The target is a bacterial sulfotransferase domain-containing protein.

Target sequence: MQMSESIIIVTGLPRSGTSMMMKMLQSGGMEVVIDNIRKADEDNPEGYYEFEKVKKLKEDASWLDGVEGKVVKMASMLLYDLPSDKNYRLIFMKRNLEEILLSQRKMLERNGAEDNIDDEEMRRLFSKHLEEIEGWLSGQQNLEVLYVDYNDMLKKPQENVRNLNGFLDNILDTDRMIKVVDASLYRNKKTGGITAQEKEPENVPESVKDDEKIKARLSELGYM

Starting minibinder: MADDLRLTPEQRRAFDEYYEALRRHPRRRSGRRPSPERAAYEAALFILYYAAEGGSFPSFFRRR

In silico complex, binder last:
Amino acid sequence: MQMSESIIIVTGLPRSGTSMMMKMLQSGGMEVVIDNIRKADEDNPEGYYEFEKVKKLKEDASWLDGVEGKVVKMASMLLYDLPSDKNYRLIFMKRNLEEILLSQRKMLERNGAEDNIDDEEMRRLFSKHLEEIEGWLSGQQNLEVLYVDYNDMLKKPQENVRNLNGFLDNILDTDRMIKVVDASLYRNKKTGGITAQEKEPENVPESVKDDEKIKARLSELGYM
Amino acid sequence: MADDLRLTPEQRRAFDEYYEALRRHPRRRSGRRPSPERAAYEAALFILYYAAEGGSFPSFFRRR
């Protein structure tokens, strides 16, 4: 099935890098399905890339007619409601769950909605969801899935963007996509973004080498 | 499940509405309605996803 005959979906948990991926694909030449109702803000400076009809997918999926070859952002809990008579390519963003929880906590604190949701319960629910949705996806004939690790994309953008482009029939401008990744990396560094970095490594780990690659890319961009 | 979340009144209302929609409507792909436990779990995910994103909660339900 060619990409032009499939609906492209960027999905995952909140705070897993789905908005960055939407911006990458748009910059690389894909048409995005968005309504621009929710504007960029301090919690998501690149914009949210939302389409409100996605939230009502269970009630009305008719908007999926005519969006083949385009990309839409969709919460992973909604994937169960996709019509079975269409073909999809999913880009499933993955990120360390503890990083997701910390990012969500910071967002809630900025918005004055502090601590009204228990982190332990959120961890349990999201973890169960990820296990179940990934198992379910593996059994679906009309869904093709590429899993993309958020931090690995930041550390090794050239390799990951090439792989992503291959998943999308090699029609995208990879240089433009890499620039989006680099900008996101810089912003994470400036704002003290949540990362797995930081502890003294107990052996010579890949994470030490990954930090040097991140520093090198920031230096190439003139930020260090 | 809902008792484990400290929901605002707006979030509680949205949880209840989504829960009822899940219980009332068969899934498009399977044709089955979720159990009470499954519906509560999915309603909790819905609230947590959109609360974390700071987005508005859509009305899922017909007004009948």

All structures and binding effects described here are predicted by computation, and none has been measured.

## Design 1: Arg28Gly/Arg29Lys

The Arg28Gly/Arg29Lys variant is predicted to be strongly detrimental. In the starting binder, our first parent, both arginines reach out from the loop between the helices. Arg28 hydrogen-bonds to the target backbone at Leu57, Lys58 and Asp81. Arg29 bonds to the target's Leu82 backbone and Gln140 while lying against Ser84 and Trp136.

The variant has no reliable bound arrangement. Glycine has no side chain and lysine lacks arginine's broad array of hydrogen-bond donors, so a lost anchor is plausible, though the swaps can't be judged separately.

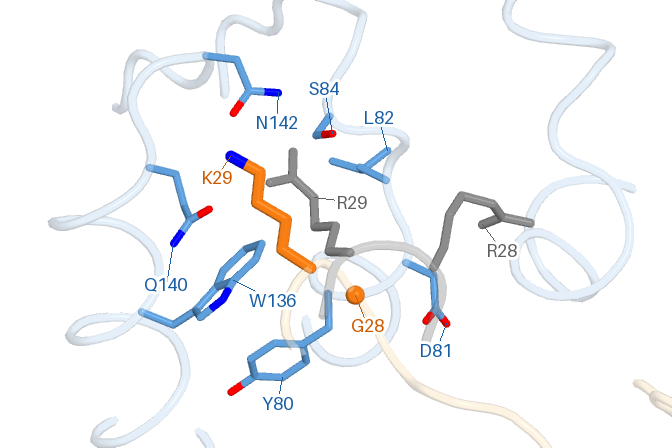
Arg28Gly and Arg29Lys near target Asp81, Leu82, Trp136 and Gln140, with old side chains gray, new ones orange and target residues blue. In every panel, a dashed line is a polar contact in that particular model; the text counts only contacts that most of the models share.

## Design 2: Leu22Tyr/Pro58Asp

With Leu22Tyr/Pro58Asp, predicted binding is roughly preserved, and the parent stays. Leu22, in the first helix, rests on target Lys58, and Pro58, in the C-terminal tail, on target Lys55 and Lys56. Neither replacement holds a contact, even though aspartate might seem a natural partner for lysines. New contacts elsewhere, including binder Arg27 against target Tyr80, may offset the losses.

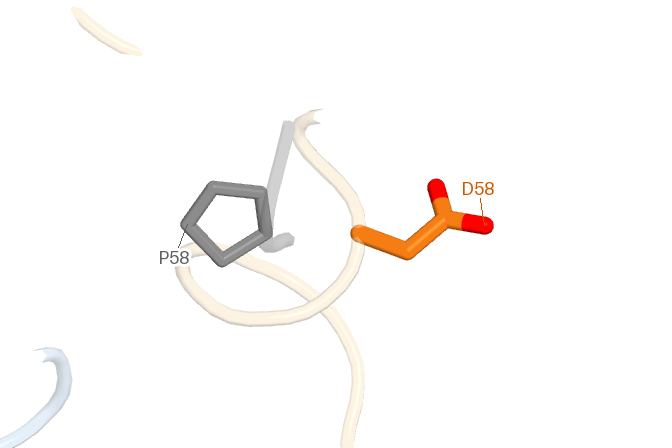
Pro58Asp, with the old binder overlaid on the new pose and no target residue near enough to draw.

## Design 3: Glu20Asp/Ala52Met

The model says Glu20Asp/Ala52Met strengthens the interface, making this the new parent. Ala52, in the second helix, touches target Pro14 and Gln104. Methionine keeps those contacts and extends to target Met122 and Phe126, as a flexible, nonpolar side chain can when there is hydrophobic space to fill.

Position 20, in the first helix, has no lasting target contact with either acid. Met52 is therefore the likelier contributor, although it isn't tested alone.

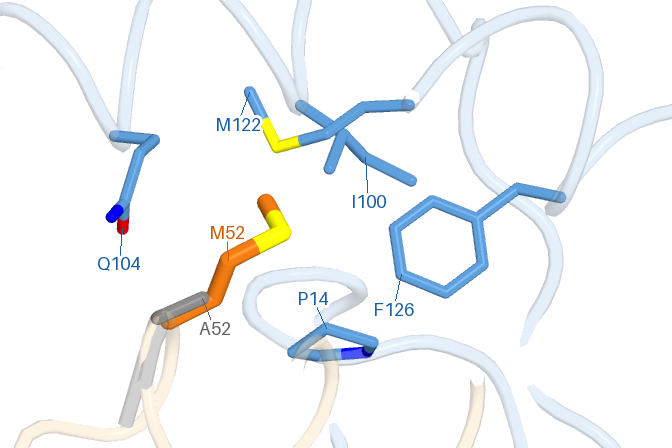
Ala52Met among target Pro14, Ile100, Gln104, Met122 and Phe126.

## Design 4: Ile47Val/Arg62Ala

Following Ile47Val/Arg62Ala, the modelled complex is more stable, and both swaps carry forward. Position 47, in the second helix, doesn't engage the target before or after. In the tail, Arg62 has no consistent partner, whereas Ala62 hydrogen-bonds through its backbone to target Glu59.

Binder Phe46 and Phe60 also settle against target Lys58. Perhaps the smaller side chains let the helix and tail seat differently, but either swap could be responsible.

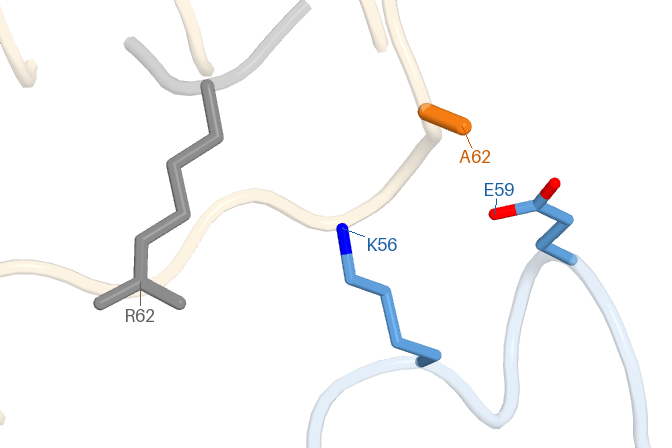
Arg62Ala beside target Lys56 and Glu59, with the old binder overlaid on the new pose.

## Design 5: His25Val/Phe60Leu

The His25Val/Phe60Leu variant's predicted affinity drops sharply, so the parent is kept. In the parent, Phe60 in the tail leans on target Lys58, while His25, in the loop between the helices, has no persistent target contact. The model can't place the variant with confidence. Branched valine might disturb the loop leading to binder Arg28, but the contacts don't establish a cause.

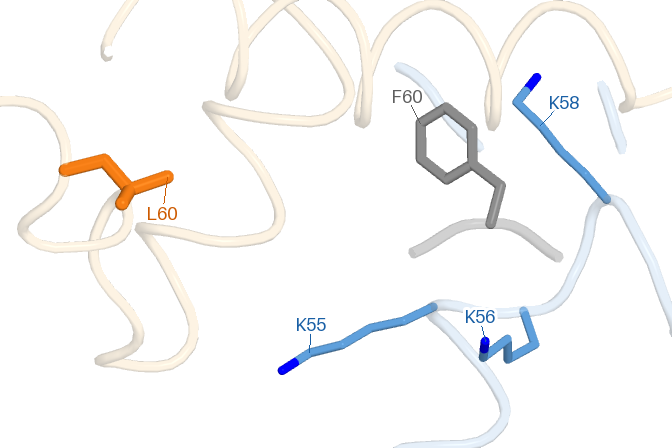
Phe60Leu near target Lys55, Lys56 and Lys58, with the variant overlaid on the parent's pose.

## Design 6: Leu5Phe/Leu7His

The computed verdict on Leu5Phe/Leu7His is strongly detrimental, and the pair is dropped. These leucines sit in the binder's N-terminal segment, Leu5 against target Glu121 and Leu125, and Leu7 against target Ile117. No convincing complex emerges after the swaps. A rigid phenyl ring and a more polar histidine may fit this largely aliphatic patch poorly, though one swap alone could account for the result.

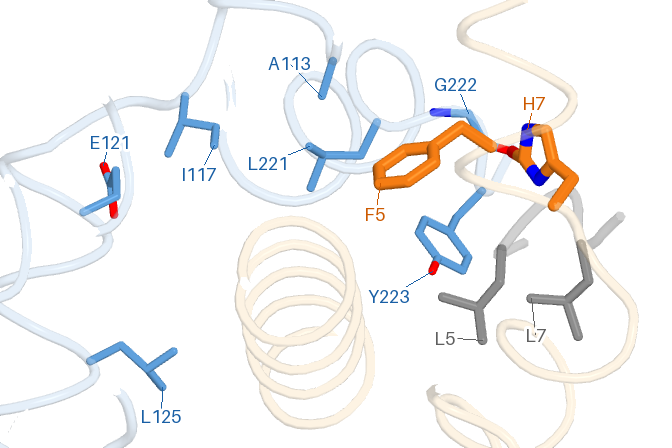
Leu5Phe and Leu7His with target residues including Ile117, Glu121 and Leu125.

## Design 7: Thr8Ser/Arg28Gln

With Thr8Ser/Arg28Gln, predicted binding is diminished, and the parent stands. Thr8, in the N-terminal segment, only grazes target Asn116, so serine gives up little there. Gln28, however, loses arginine's hydrogen bonds to the target backbone at Leu57, Lys58 and Asp81, and merely brushes the stretch from Tyr80 to Ser84.

Glutamine can donate hydrogen bonds, but it is shorter and uncharged. Together with design 1, this suggests that the site needs arginine's reach and donor geometry.

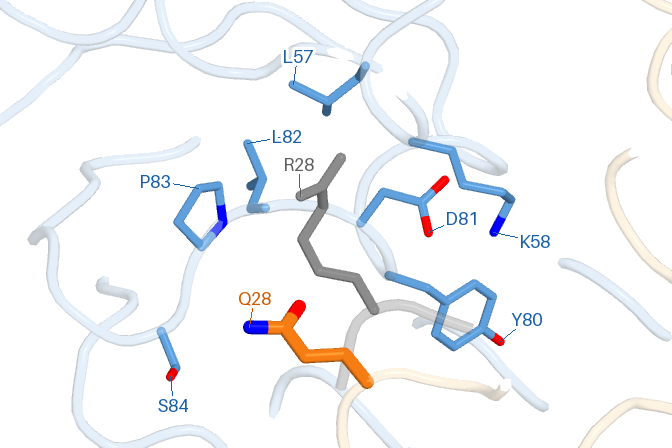
Arg28Gln near target Leu57, Lys58 and the stretch from Tyr80 to Ser84.

## Design 8: Asp4Ala/Tyr49Phe

The model has Asp4Ala/Tyr49Phe weakening the interface, so neither swap is kept. Near the N-terminus, Ala4 removes a negative charge close to target Glu121, which ought to ease repulsion.

Tyr49, in the second helix, nestles among target Leu13, Pro14, Ala75 and Met77 and hydrogen-bonds to the Gly12 backbone. Phenylalanine retains that packing and adds target Phe126 and His129, but has no hydroxyl to make the bond. Extra packing may be a poor trade for that polar anchor, although a cost from Ala4 can't be excluded.

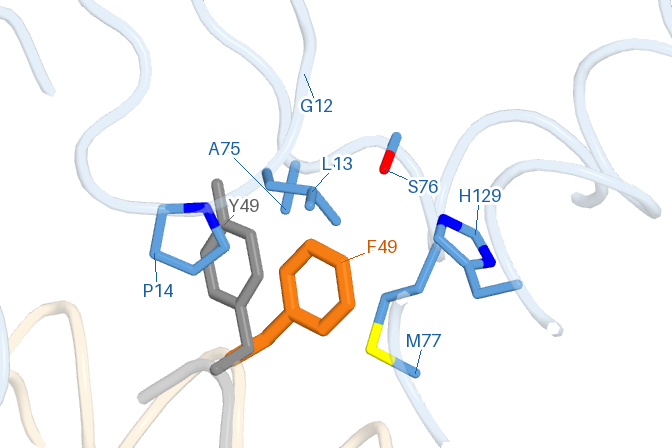
Tyr49Phe among target Gly12, Leu13, Pro14, Ala75, Met77 and His129.

## Design 9: Ser56Glu/Phe60Leu

After Ser56Glu/Phe60Leu, the complex is predicted to be more stable, and this becomes the parent. The contacts of these tail residues don't explain the gain. Position 56 has no regular partner either way, and Leu60 only skims target Lys55, Lys56, Lys58 and Glu59, where Phe60 rests on Lys58. Elsewhere, binder Arg29 gains a hydrogen bond to the backbone of target Tyr80.

Design 5 puts Phe60Leu into the same background, so leucine can evidently be accommodated. Either His25Val does the damage there or Glu56 compensates here.

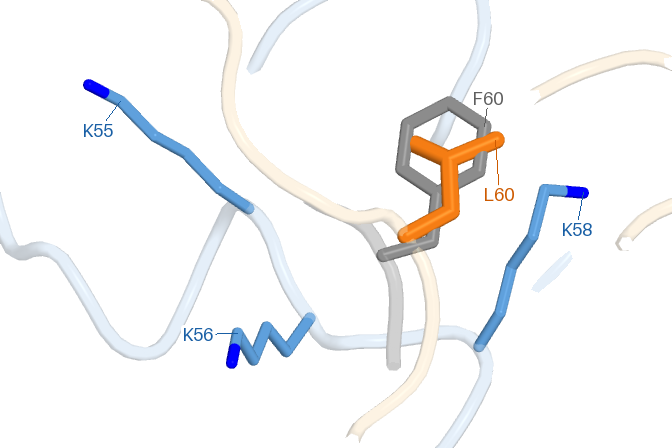
Phe60Leu beside target Lys55, Lys56 and Lys58.

## Design 10: Asp4Ala/Arg38Gln

Expected affinity falls steeply for Asp4Ala/Arg38Gln, leaving the parent in place. Binder Arg38, in the second helix, forms a salt bridge with target Glu132 despite sitting near the positive Lys128. Neither Gln38 nor Ala4 keeps a target contact.

The swaps thus relieve like-charge pairings with target Lys128 and Glu121 but sacrifice the salt bridge. That loss is the most obvious explanation, with the caution that Asp4Ala also appears in the weaker design 8.

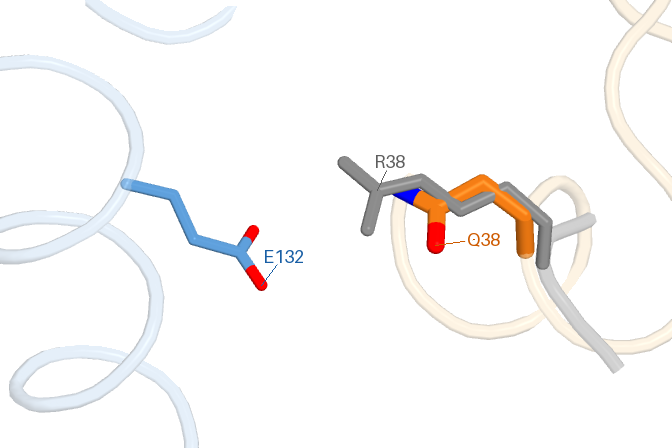
Binder Arg38Gln next to target Glu132.

## Design 11: Asp4Phe/Tyr49Asp

Asp4Phe/Tyr49Asp is computed to be severely detrimental and is discarded. There is no trustworthy bound structure, so we can only reason from the parent. Asp49 would remove the ring that sits against target Leu13, Pro14, Ala75 and Met77, and put a charge in nonpolar surroundings. It is probably also too short to reach target Gly12. Phe4 removes the charge near target Glu121, with unknown effect.

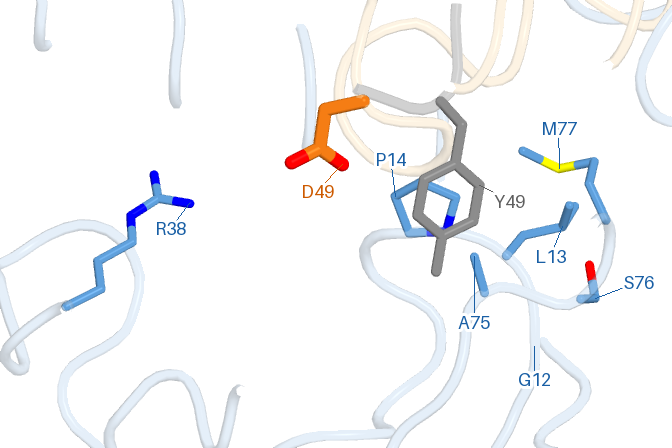
Tyr49Asp near target Gly12, Leu13, Pro14, Ala75 and Met77, with the variant overlaid on the parent's pose.

## Design 12: Phe46Tyr/Arg64Leu

In the Phe46Tyr/Arg64Leu mutant, modelled binding is reduced, and the parent is retained. Position 46, in the second helix, lies against target Lys58, Met77 and Leu78 with either ring. The C-terminal residue 64 makes no stable contact in either form.

The unchanged contacts offer no explanation. One possibility is that the added hydroxyl sheds water beside the target's methionine and leucine without gaining a hydrogen bond in return.

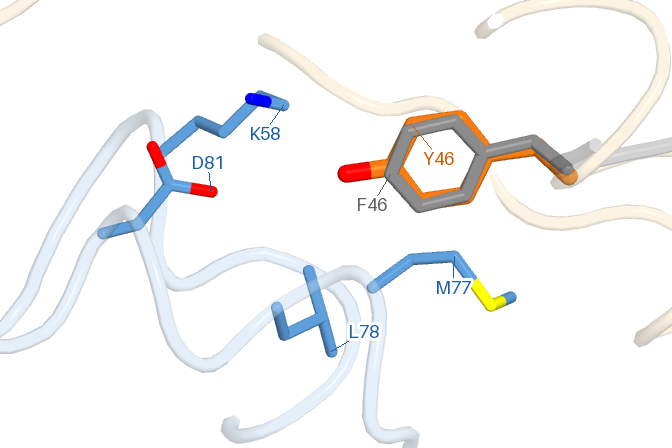
Phe46Tyr with target Lys58, Met77, Leu78 and Asp81.

## Design 13: Leu5Val/Ala51Gly

According to the model, Leu5Val/Ala51Gly greatly weakens the interface, so the parent continues. The variant finds no dependable position on the target. Valine is hydrophobic but may be too short to cover target Glu121 and Leu125 as Leu5 does. Ala51 makes only glancing contact with target Gln104, yet glycine could loosen the second helix near binder Tyr49 and Met52. Both effects may contribute.

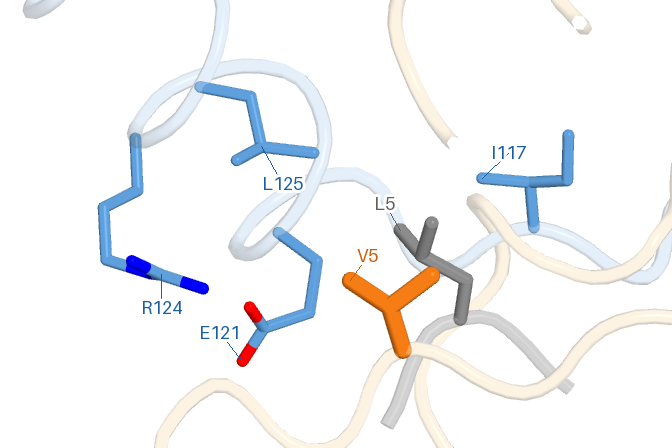
Leu5Val near target Ile117, Glu121, Arg124 and Leu125, with the variant overlaid on the parent's pose.

## Design 14: Leu5Gly/Phe46Tyr

Following Leu5Gly/Phe46Tyr, the predicted complex is much less stable, and the swaps are left behind. Gly5 loses leucine's contacts with target Glu121 and Leu125, while Tyr46 again keeps phenylalanine's neighbours. Hydrogen bonds also disappear from binder Arg28, Arg29 and Tyr49 to the target backbone at Leu57, Tyr80 and Gly12, respectively.

The drop exceeds that of design 12, which shares Phe46Tyr. This points toward Leu5 mattering, as do the phenylalanine and valine variants at that position.

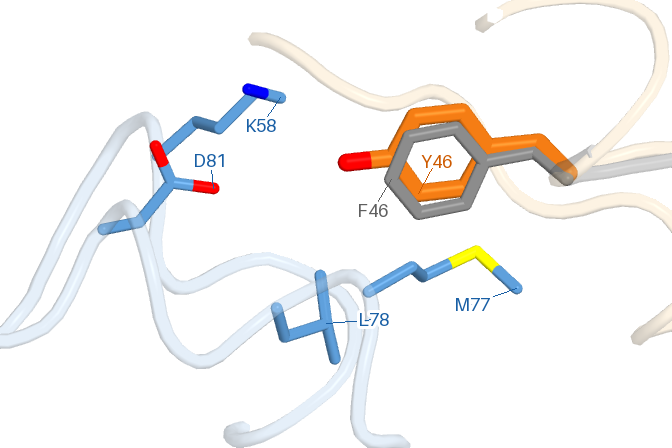
Phe46Tyr beside target Lys58, Met77, Leu78 and Asp81.

## Design 15: Tyr41Leu/Tyr49Phe

The Tyr41Leu/Tyr49Phe variant's computed affinity is far lower, and the parent is unchanged. Tyr41, in the second helix, spans target Leu125 and Lys128 and hydrogen-bonds to the His129 backbone. Leucine retains only the Lys128 contact. Phe49 again keeps its packing but loses the bond to target Gly12.

Backbone hydrogen bonds from binder Met52 to target Arg15 and from binder Gly54 to target Arg38 also vanish. Changing both tyrosines may disturb how the whole helix sits.

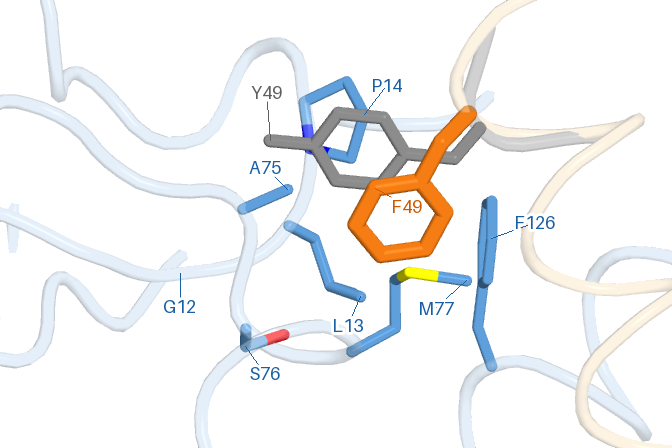
Tyr49Phe among target Gly12, Leu13, Pro14, Ala75, Met77 and Phe126.

## Design 16: Tyr41Phe/Phe61Tyr

Tyr41Phe/Phe61Tyr is predicted to be essentially inconsequential and doesn't replace the parent. Phe41 loses the hydrogen bond but still lies along target Leu125, Lys128 and His129. In the tail, Tyr61 touches target Lys58 and Glu59 just as Phe61 does. Set beside design 15, this suggests that the ring matters more than the hydroxyl at position 41.

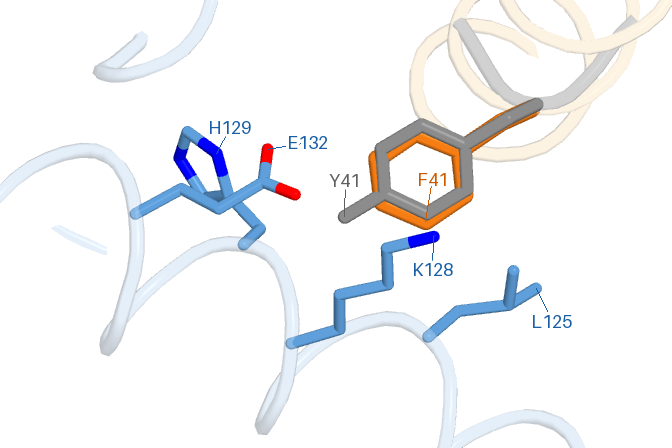
Tyr41Phe with target Leu125, Lys128, His129 and Glu132.

## What the predictions favor

The best overall is design 9, predicted to bind far better than the start. It carries Glu20Asp/Ile47Val/Ala52Met/Ser56Glu/Phe60Leu/Arg62Ala.

Final sequence: MADDLRLTPEQRRAFDEYYDALRRHPRRRSGRRPSPERAAYEAALFVLYYAMEGGEFPSLFARR

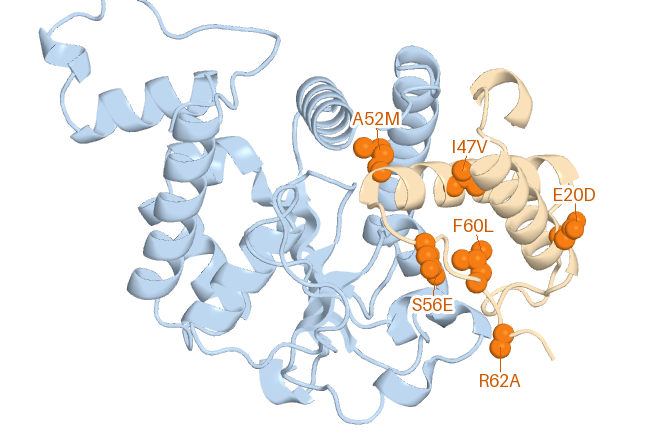
The whole final complex, with the target pale blue, the binder pale orange and side chains that differ from the start as orange spheres.

Because the swaps come in pairs, preferences at single positions are inferences. The predictions favor a hydrophobic face on the binder's second helix, where Leu45, Phe46, Leu48, Tyr49 and Met52 cover a target surface that includes Pro14, Met77, Leu125 and Phe126. Within that face, they favor a long nonpolar side chain at 52, phenylalanine at 46, and tyrosine at 49 for its bond to target Gly12. Position 41 appears to accept either phenylalanine or tyrosine.

Around this core, they favor binder Arg28 and Arg29 for hydrogen bonds to the target backbone, binder Arg38 for its salt bridge to target Glu132, and leucine at position 5 against target Leu125. The tail is more forgiving, accommodating Glu56, Leu60 and Ala62.

The changes to avoid are shortening those arginines, resizing Leu5, removing the hydroxyl or ring of Tyr49, and probably adding a hydroxyl at 46. Relieving a like-charge pairing or adding packing is not expected to pay when it costs a well-placed salt bridge or anchoring hydrogen bond.